The target is a NIPSNAP domain-containing protein: MITCCIQYTIDPWKVEDFERYAKAWPPLIERCGGDLIGYYLPKEGANNFALALINFASLADYEKYRERLSADADAIENIRQMKESGCILVESRSFLRKV

The starting antibody Fv, numbered sequentially along each chain: VH: QVQLVQSGAEVKKPGASVKVSCKASGYTFTRGLINWVRQAPGQGLEWMGWINPQFGTTNYAQKVQGRVTMTADTSTSTAYMDLRSLRSDDTAVYYCARARLIDYQWAMDVWGQGTTVTVSS VL: DIVMTQTPLSLSVTPGQPASISCKSSQSVVHTGGYTYLYWYLQKPGQPPQLLIYKASSRFSGVPDRFSGSGSGTDFTLKISRVEAEDVGIYYCMQQVQRPYTFGQGTKVEIK

Predicted complex (target, then binder):
Amino acid sequence: MITCCIQYTIDPWKVEDFERYAKAWPPLIERCGGDLIGYYLPKEGANNFALALINFASLADYEKYRERLSADADAIENIRQMKESGCILVESRSFLRKV
Amino acid sequence: QVQLVQSGAEVKKPGASVKVSCKASGYTFTRGLINWVRQAPGQGLEWMGWINPQFGTTNYAQKVQGRVTMTADTSTSTAYMDLRSLRSDDTAVYYCARARLIDYQWAMDVWGQGTTVTVSS
Amino acid sequence: DIVMTQTPLSLSVTPGQPASISCKSSQSVVHTGGYTYLYWYLQKPGQPPQLLIYKASSRFSGVPDRFSGSGSGTDFTLKISRVEAEDVGIYYCMQQVQRPYTFGQGTKVEIK
């Protein structure tokens, strides 16, 4: 089992656009084969950092998930709206193991 | 009008298999999930799993893992639930239910009429 | 597994009187996005279940306004303000926050 860790630098003046983006993902990630742990948005301290954690059985399963996601009409629309808003400035992905 | 029509009742012996069909109409078959839920006589509802017809991906309840296979045929808009190694406690009415996305949640908003499966020696 | 516990398991109600059904979950049914993955279904005699409520309190299309859902976290209530003959059946709460998705044991509502 591996954990996909997505670190976001977001525009601090567009946190509500990022929140809408994040709230749309749980059912879509599930339908495409991801096991979402959660989305985490700024609460206190840094105002431009967000985090998502998604479990997969393997990197091979992650690859299949990415293919399904790219063909999912609702996921495509969610990404389009995020790009239009410009709420995500930088996205970084790491694949981790739990100990 | 969205409709799910299931195959007819089945009587099986222990150790046999059953395959229940669920034909969908009135919506885009690949845009919803098909859930399978069963109800033993005089008992409550038990979720068995779902299939995403678009990708053929499934999630099964642990209790039936290893004995169930859920499939979908997008050319006929038909979902199937195949339960193997039947036992007497598999006697139940088996429902298919379409879930669609409502306010960022999957909701089982349309149900089939049910298929009675009786397992007896 | 999240256990869904309904009380009472049976109600006998005079027509026109209110009814109230409690559903308690063994764990929170609120997802990280703040949505409550709590549903109510009605199974009328001889029929498949039908959706009444999603998100704990949102009525599904076509459901009469005499049905209302409330609650949060682990404690939920379905209320019928005035029970009618067509409301007879078994009411189930259900969670979809965690697999396996689970139903309560059901509450049978009958007319006196």

All structures and outcomes here are computational predictions, not measurements.

The first design puts isoleucine in place of heavy Thr57, which rests against target Arg68. The predicted effect on binding is positive. Isoleucine touches the same residue, and its greater nonpolar surface probably suits the arginine's hydrocarbon stem. This design becomes the template, the best so far, on which swaps are made unless another surpasses it.

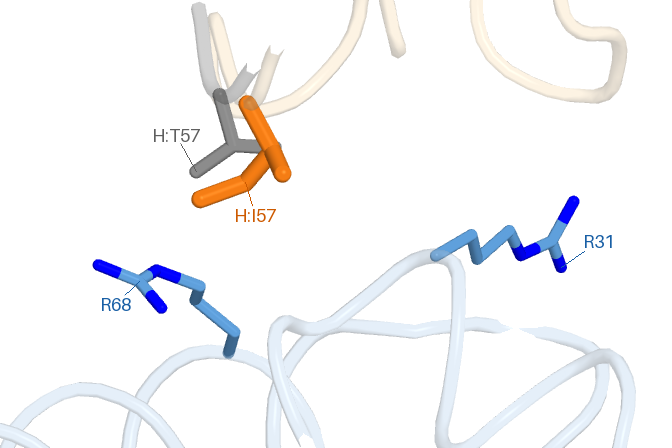
Isoleucine in place of heavy Thr57 near target Arg31 and Arg68, with the old side chain gray, the new orange and target residues blue. Only one of the repeated predictions is pictured each time, with dashes for its possible hydrogen bonds; the text follows the consensus of the predictions, so the two can differ.

Next, asparagine replaces heavy Arg31, which forms a salt bridge with target Asp74 and a backbone hydrogen bond to target Arg31. Aspartate also replaces heavy Tyr104, which covers target Lys23 and Ala24. The modelled grip is looser than before. Asparagine only grazes target Arg31, and aspartate keeps only Ala24. Lost charge pairing or lost aromatic surface could be responsible, and neither swap is kept.

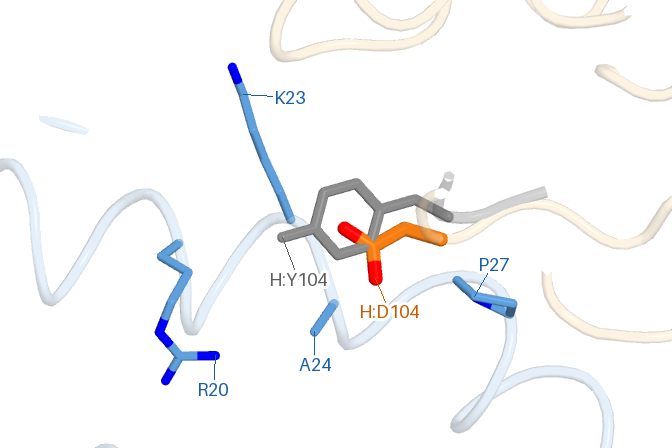
Aspartate in place of heavy Tyr104, with target Arg20, Lys23, Ala24 and Pro27.

Threonine goes in place of light Arg99, a salt-bridge partner of target Glu30. According to the prediction, this design binds about as well as the template, which stays. Threonine makes no lasting contact, so the bridge seems to contribute little here.

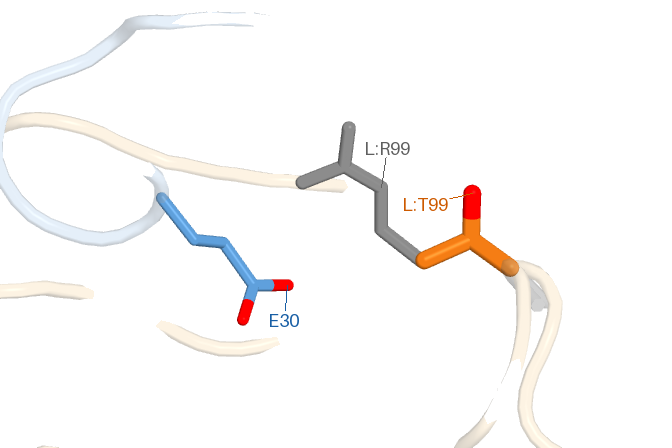
Threonine in place of light Arg99, with target Glu30.

Asparagine is now tried in place of both heavy Arg31, the partner of target Asp74, and heavy Trp50, which lies against target Glu30. The computed interface is far worse than the template's. Heavy Asn31 disengages, heavy Asn50 scarcely reaches Glu30, and heavy Gln54 and Phe55 lose target Ala71. These losses apparently outweigh a new salt bridge from light Arg99 to target Asp35.

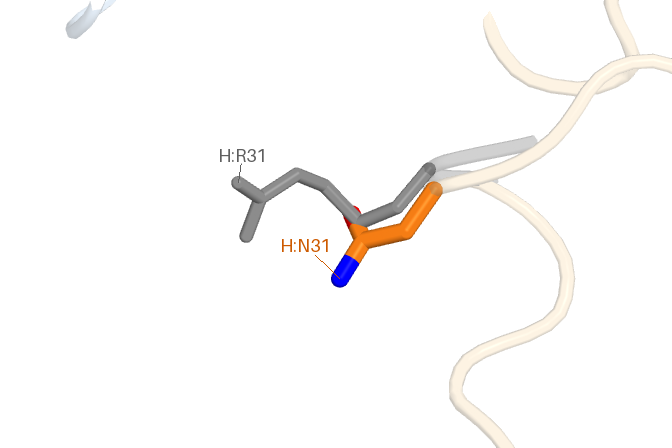
Asparagine in place of heavy Arg31, with the old binder overlaid on the new pose.

Another design has aspartate in place of heavy Asn52, which hydrogen-bonds to the backbone of target Arg31, and phenylalanine in place of light Tyr37, which brushes target Pro26. The pair is instructive because it greatly impairs predicted binding. No reliable pose emerges, so contacts cannot explain the loss.

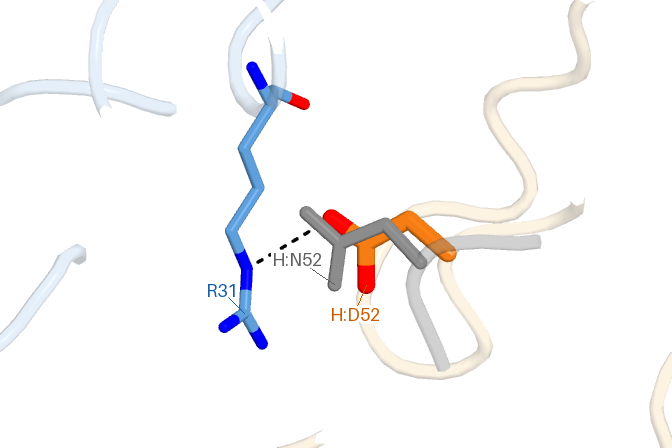
Aspartate in place of heavy Asn52, with target Arg31.

Leucine then replaces heavy Ile57, which touches target Arg68, and glutamate replaces light Tyr35, which leans on target Lys23. The computed effect on binding is positive, and both swaps enter the template. Leucine settles against target Cys32, while glutamate just reaches Lys23. Nonpolar fit or attraction between opposite charges may help, but their shares cannot be separated.

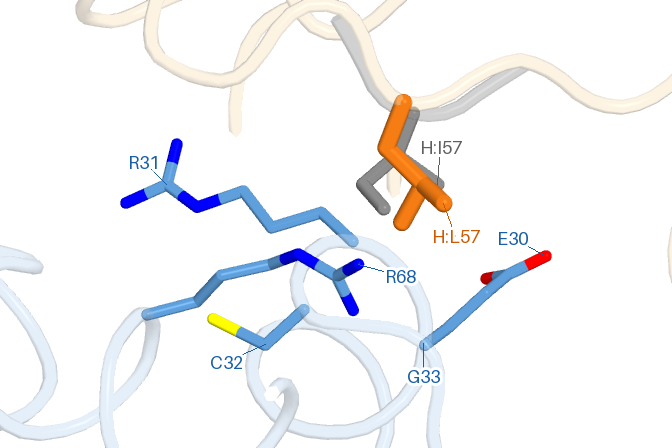
Leucine in place of heavy Ile57, with target Arg31, Cys32 and Arg68.

The next design has isoleucine in place of heavy Phe55, which spans target Arg68 and Ala71, and tyrosine in place of light Arg99, the partner of target Glu30. Its modelled grip is much looser than the template's. Isoleucine retains only Arg68, and tyrosine trades the salt bridge for a hydrogen bond. The pose shifts, and heavy Gln54 loses its bond to target Ala71. The phenyl ring may help seat this loop, though either swap could be responsible.

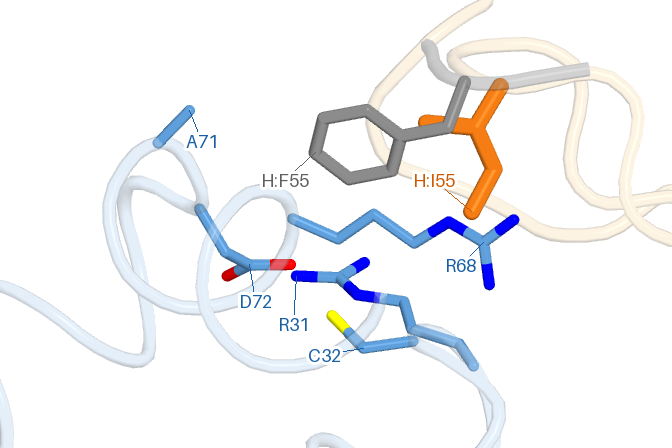
Isoleucine in place of heavy Phe55, with target Arg68, Ala71 and Asp72.

Lysine goes in place of heavy Arg31, paired with target Asp74, and serine in place of heavy Asn52, bonded to the backbone of target Arg31. The design is predicted to bind about as well as the template, which stands. Lysine preserves the salt bridge and the backbone hydrogen bond, suggesting that either positive side chain serves. Serine makes only slight contact, perhaps offset by heavy Phe55 reaching target Arg31 and Asp72.

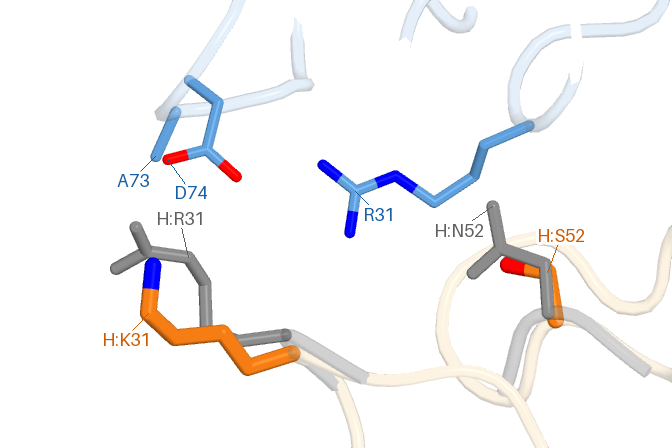
Lysine in place of heavy Arg31 and serine in place of heavy Asn52, with target Arg31, Ala73 and Asp74.

Tyrosine replaces heavy Leu33, and methionine replaces heavy Trp106. Both old residues press against target Arg31, and the tryptophan also covers target Pro27 and hydrogen-bonds to its backbone. The computed interface is far poorer than the template's. Tyrosine still meets target Arg31, but methionine only touches Pro27, and heavy Arg31 loses its backbone bond. Methionine lacks the indole's broad face and NH donor, which may explain why contacts gained elsewhere do not compensate.

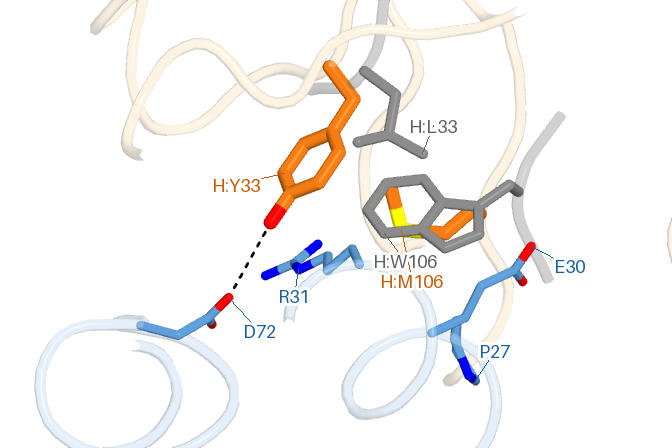
Methionine in place of heavy Trp106 and tyrosine in place of heavy Leu33, with target Pro27, Glu30 and Arg31.

Tyrosine now goes in place of heavy Asn52, bonded to the backbone of target Arg31, and leucine in place of light Gly33, which has no persistent contact. The pair merits attention because it improves predicted binding, and both swaps join the template. Tyrosine lies along target Arg31 and hydrogen-bonds to Asp72, while leucine nestles among target Ala22, Lys23, Tyr39 and Leu41. Both larger side chains plausibly fill unused space, so neither takes sole credit.

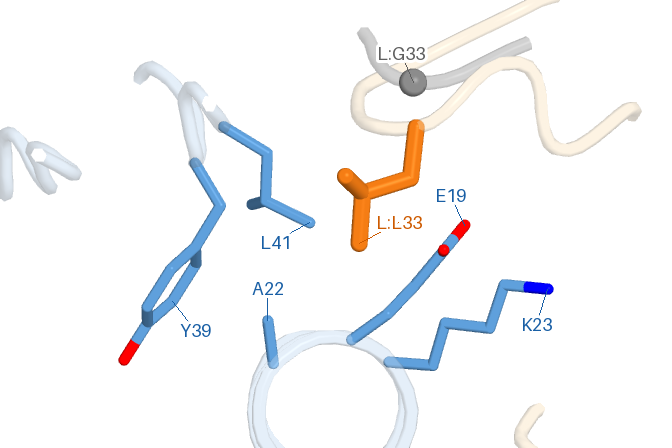
Leucine in place of light Gly33, with target Ala22, Lys23, Tyr39 and Leu41.

Valine replaces heavy Arg31, which now touches target Ala73 as well as Arg31 and Asp74, and tyrosine replaces heavy Phe55, which rests on target Arg68 and Ala71. The expected effect on binding is strongly negative. Valine keeps only the backbone bond. Tyrosine stays on Arg68 and bonds to its backbone, but both it and heavy Gln54 lose Ala71. The missing charge and the added hydroxyl may each contribute.

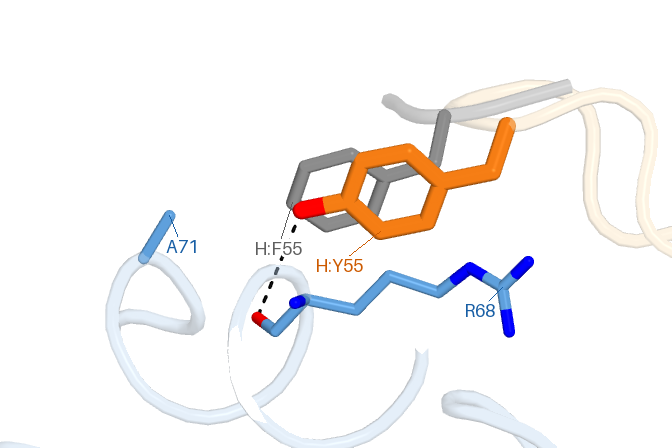
Tyrosine in place of heavy Phe55, with target Arg68 and Ala71.

Tyrosine in place of heavy Phe55, over target Arg68 and Ala71, is then tried alone. The predicted grip is far looser than the template's. Without a dependable pose the cause is uncertain, but this site seems not to tolerate even one added hydroxyl.

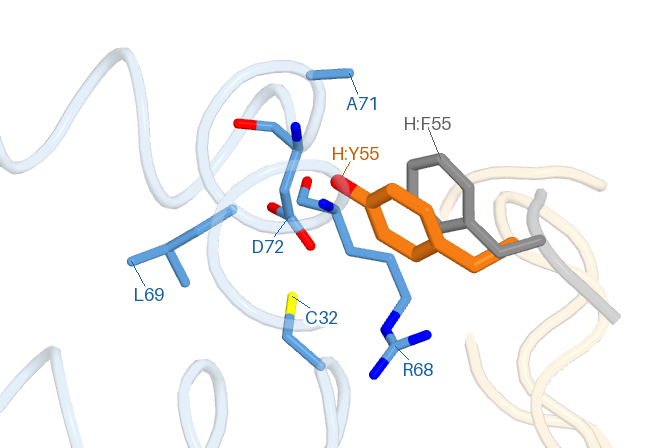
Tyrosine in place of heavy Phe55, overlaid on the template's pose, with target Arg68, Leu69, Ala71 and Asp72.

Aspartate goes in place of heavy Leu33, against target Arg31, and glutamate in place of heavy Trp106, against target Pro27 and Arg31. According to the prediction, this design binds far worse than the template. Glutamate forms a salt bridge with target Arg31 but gives up Pro27, and aspartate finds no stable partner. That arginine appears better served by nonpolar packing than by opposite charges.

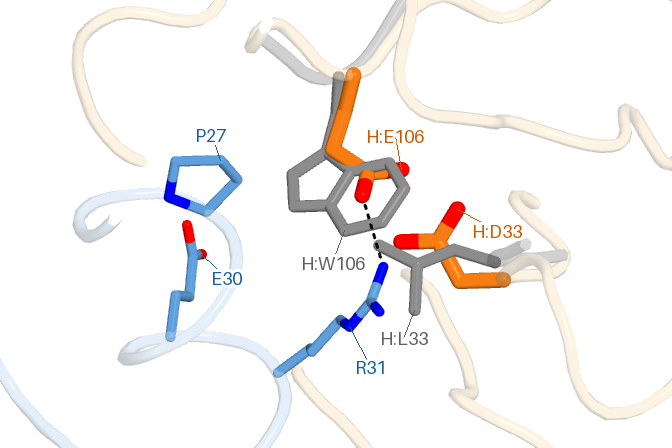
Glutamate in place of heavy Trp106 and aspartate in place of heavy Leu33, with target Pro27, Glu30 and Arg31.

Histidine replaces heavy Arg31, the partner of target Asp74, and tryptophan replaces heavy Gln54, which hydrogen-bonds to the backbone of target Ala71. The modelled interface is much worse than the template's. The antibody takes a different pose in which neither new residue holds the target, perhaps because two polar anchors are lost at once.

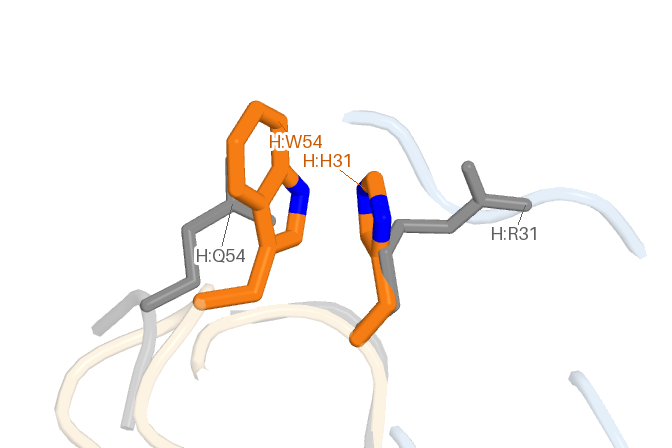
Histidine in place of heavy Arg31 and tryptophan in place of heavy Gln54, with the old binder overlaid on the new pose.

Arginine goes in place of light Glu35, now salt-bridged to target Lys23, and serine in place of light Arg99, bridged to target Glu30. The pair is notable because it sharply weakens predicted binding. The pose shifts and both bridges vanish, with arginine left unengaged and serine making a backbone hydrogen bond to target Asp74. Since light Arg99 proves dispensable in an earlier design, repulsion from Lys23 is a plausible, though unproven, cause.

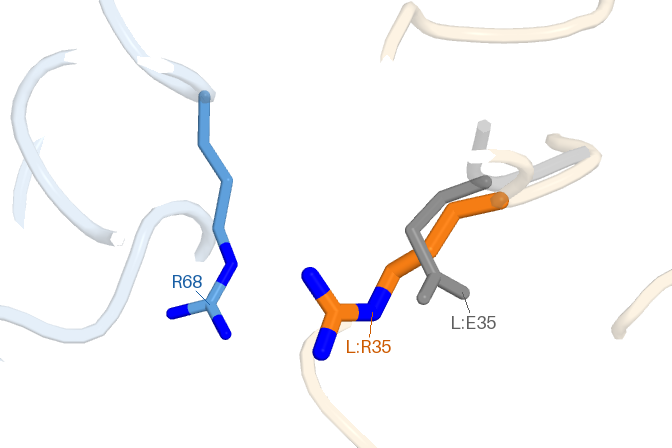
Arginine in place of light Glu35, with target Arg68 and the old binder overlaid on the new pose.

Tyrosine again replaces heavy Phe55, on target Arg68 and Ala71, while asparagine replaces light Arg99, paired with target Glu30. The computed effect on binding is strongly negative. No trustworthy pose results, echoing the tyrosine swap alone.

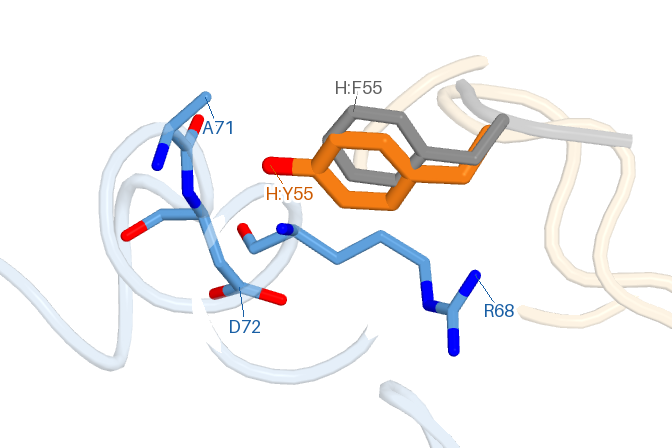
Tyrosine in place of heavy Phe55, overlaid on the template's pose, with target Arg68, Ala71 and Asp72.

The best design carries heavy Tyr52 and Leu57 with light Leu33 and Glu35. Its interface is confidently modelled, and it is predicted to bind far better than the start.

Its sequence is: VH: QVQLVQSGAEVKKPGASVKVSCKASGYTFTRGLINWVRQAPGQGLEWMGWIYPQFGLTNYAQKVQGRVTMTADTSTSTAYMDLRSLRSDDTAVYYCARARLIDYQWAMDVWGQGTTVTVSS VL: DIVMTQTPLSLSVTPGQPASISCKSSQSVVHTLGETYLYWYLQKPGQPPQLLIYKASSRFSGVPDRFSGSGSGTDFTLKISRVEAEDVGIYYCMQQVQRPYTFGQGTKVEIK

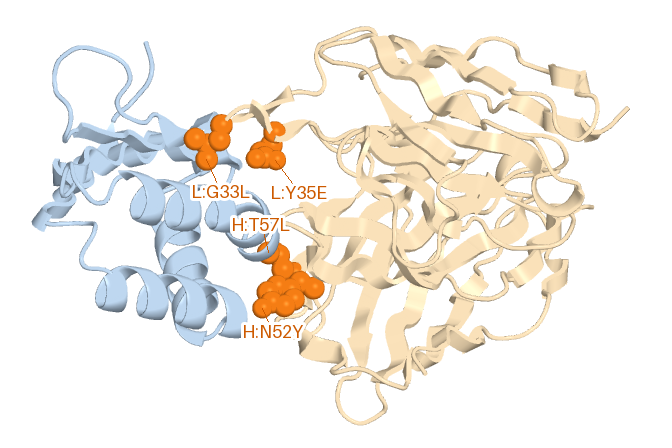
The final complex, with the target pale blue, the binder pale orange and side chains that differ from the start as orange spheres.

The predictions favor a binder that surrounds target Arg31 with nonpolar and aromatic side chains: heavy Leu33, Trp50, Tyr52 and Trp106, the last also holding target Pro27. Beside them, they favor phenylalanine at heavy 55, an aliphatic residue at heavy 57 and a hydrogen bond from heavy Gln54 to target Ala71. Heavy 31 appears to need a positive charge facing target Asp74. On the light chain, the best design sets leucine at 33 against the patch around target Tyr39 and glutamate at 35 against target Lys23, while the salt bridge from light 99 seems optional.

The clearest swap to avoid is tyrosine at heavy 55. Judging from paired swaps only, the predictions also disfavor acidic residues around target Arg31, removal of either interface tryptophan, a neutral residue at heavy 31 and a positive one at light 35.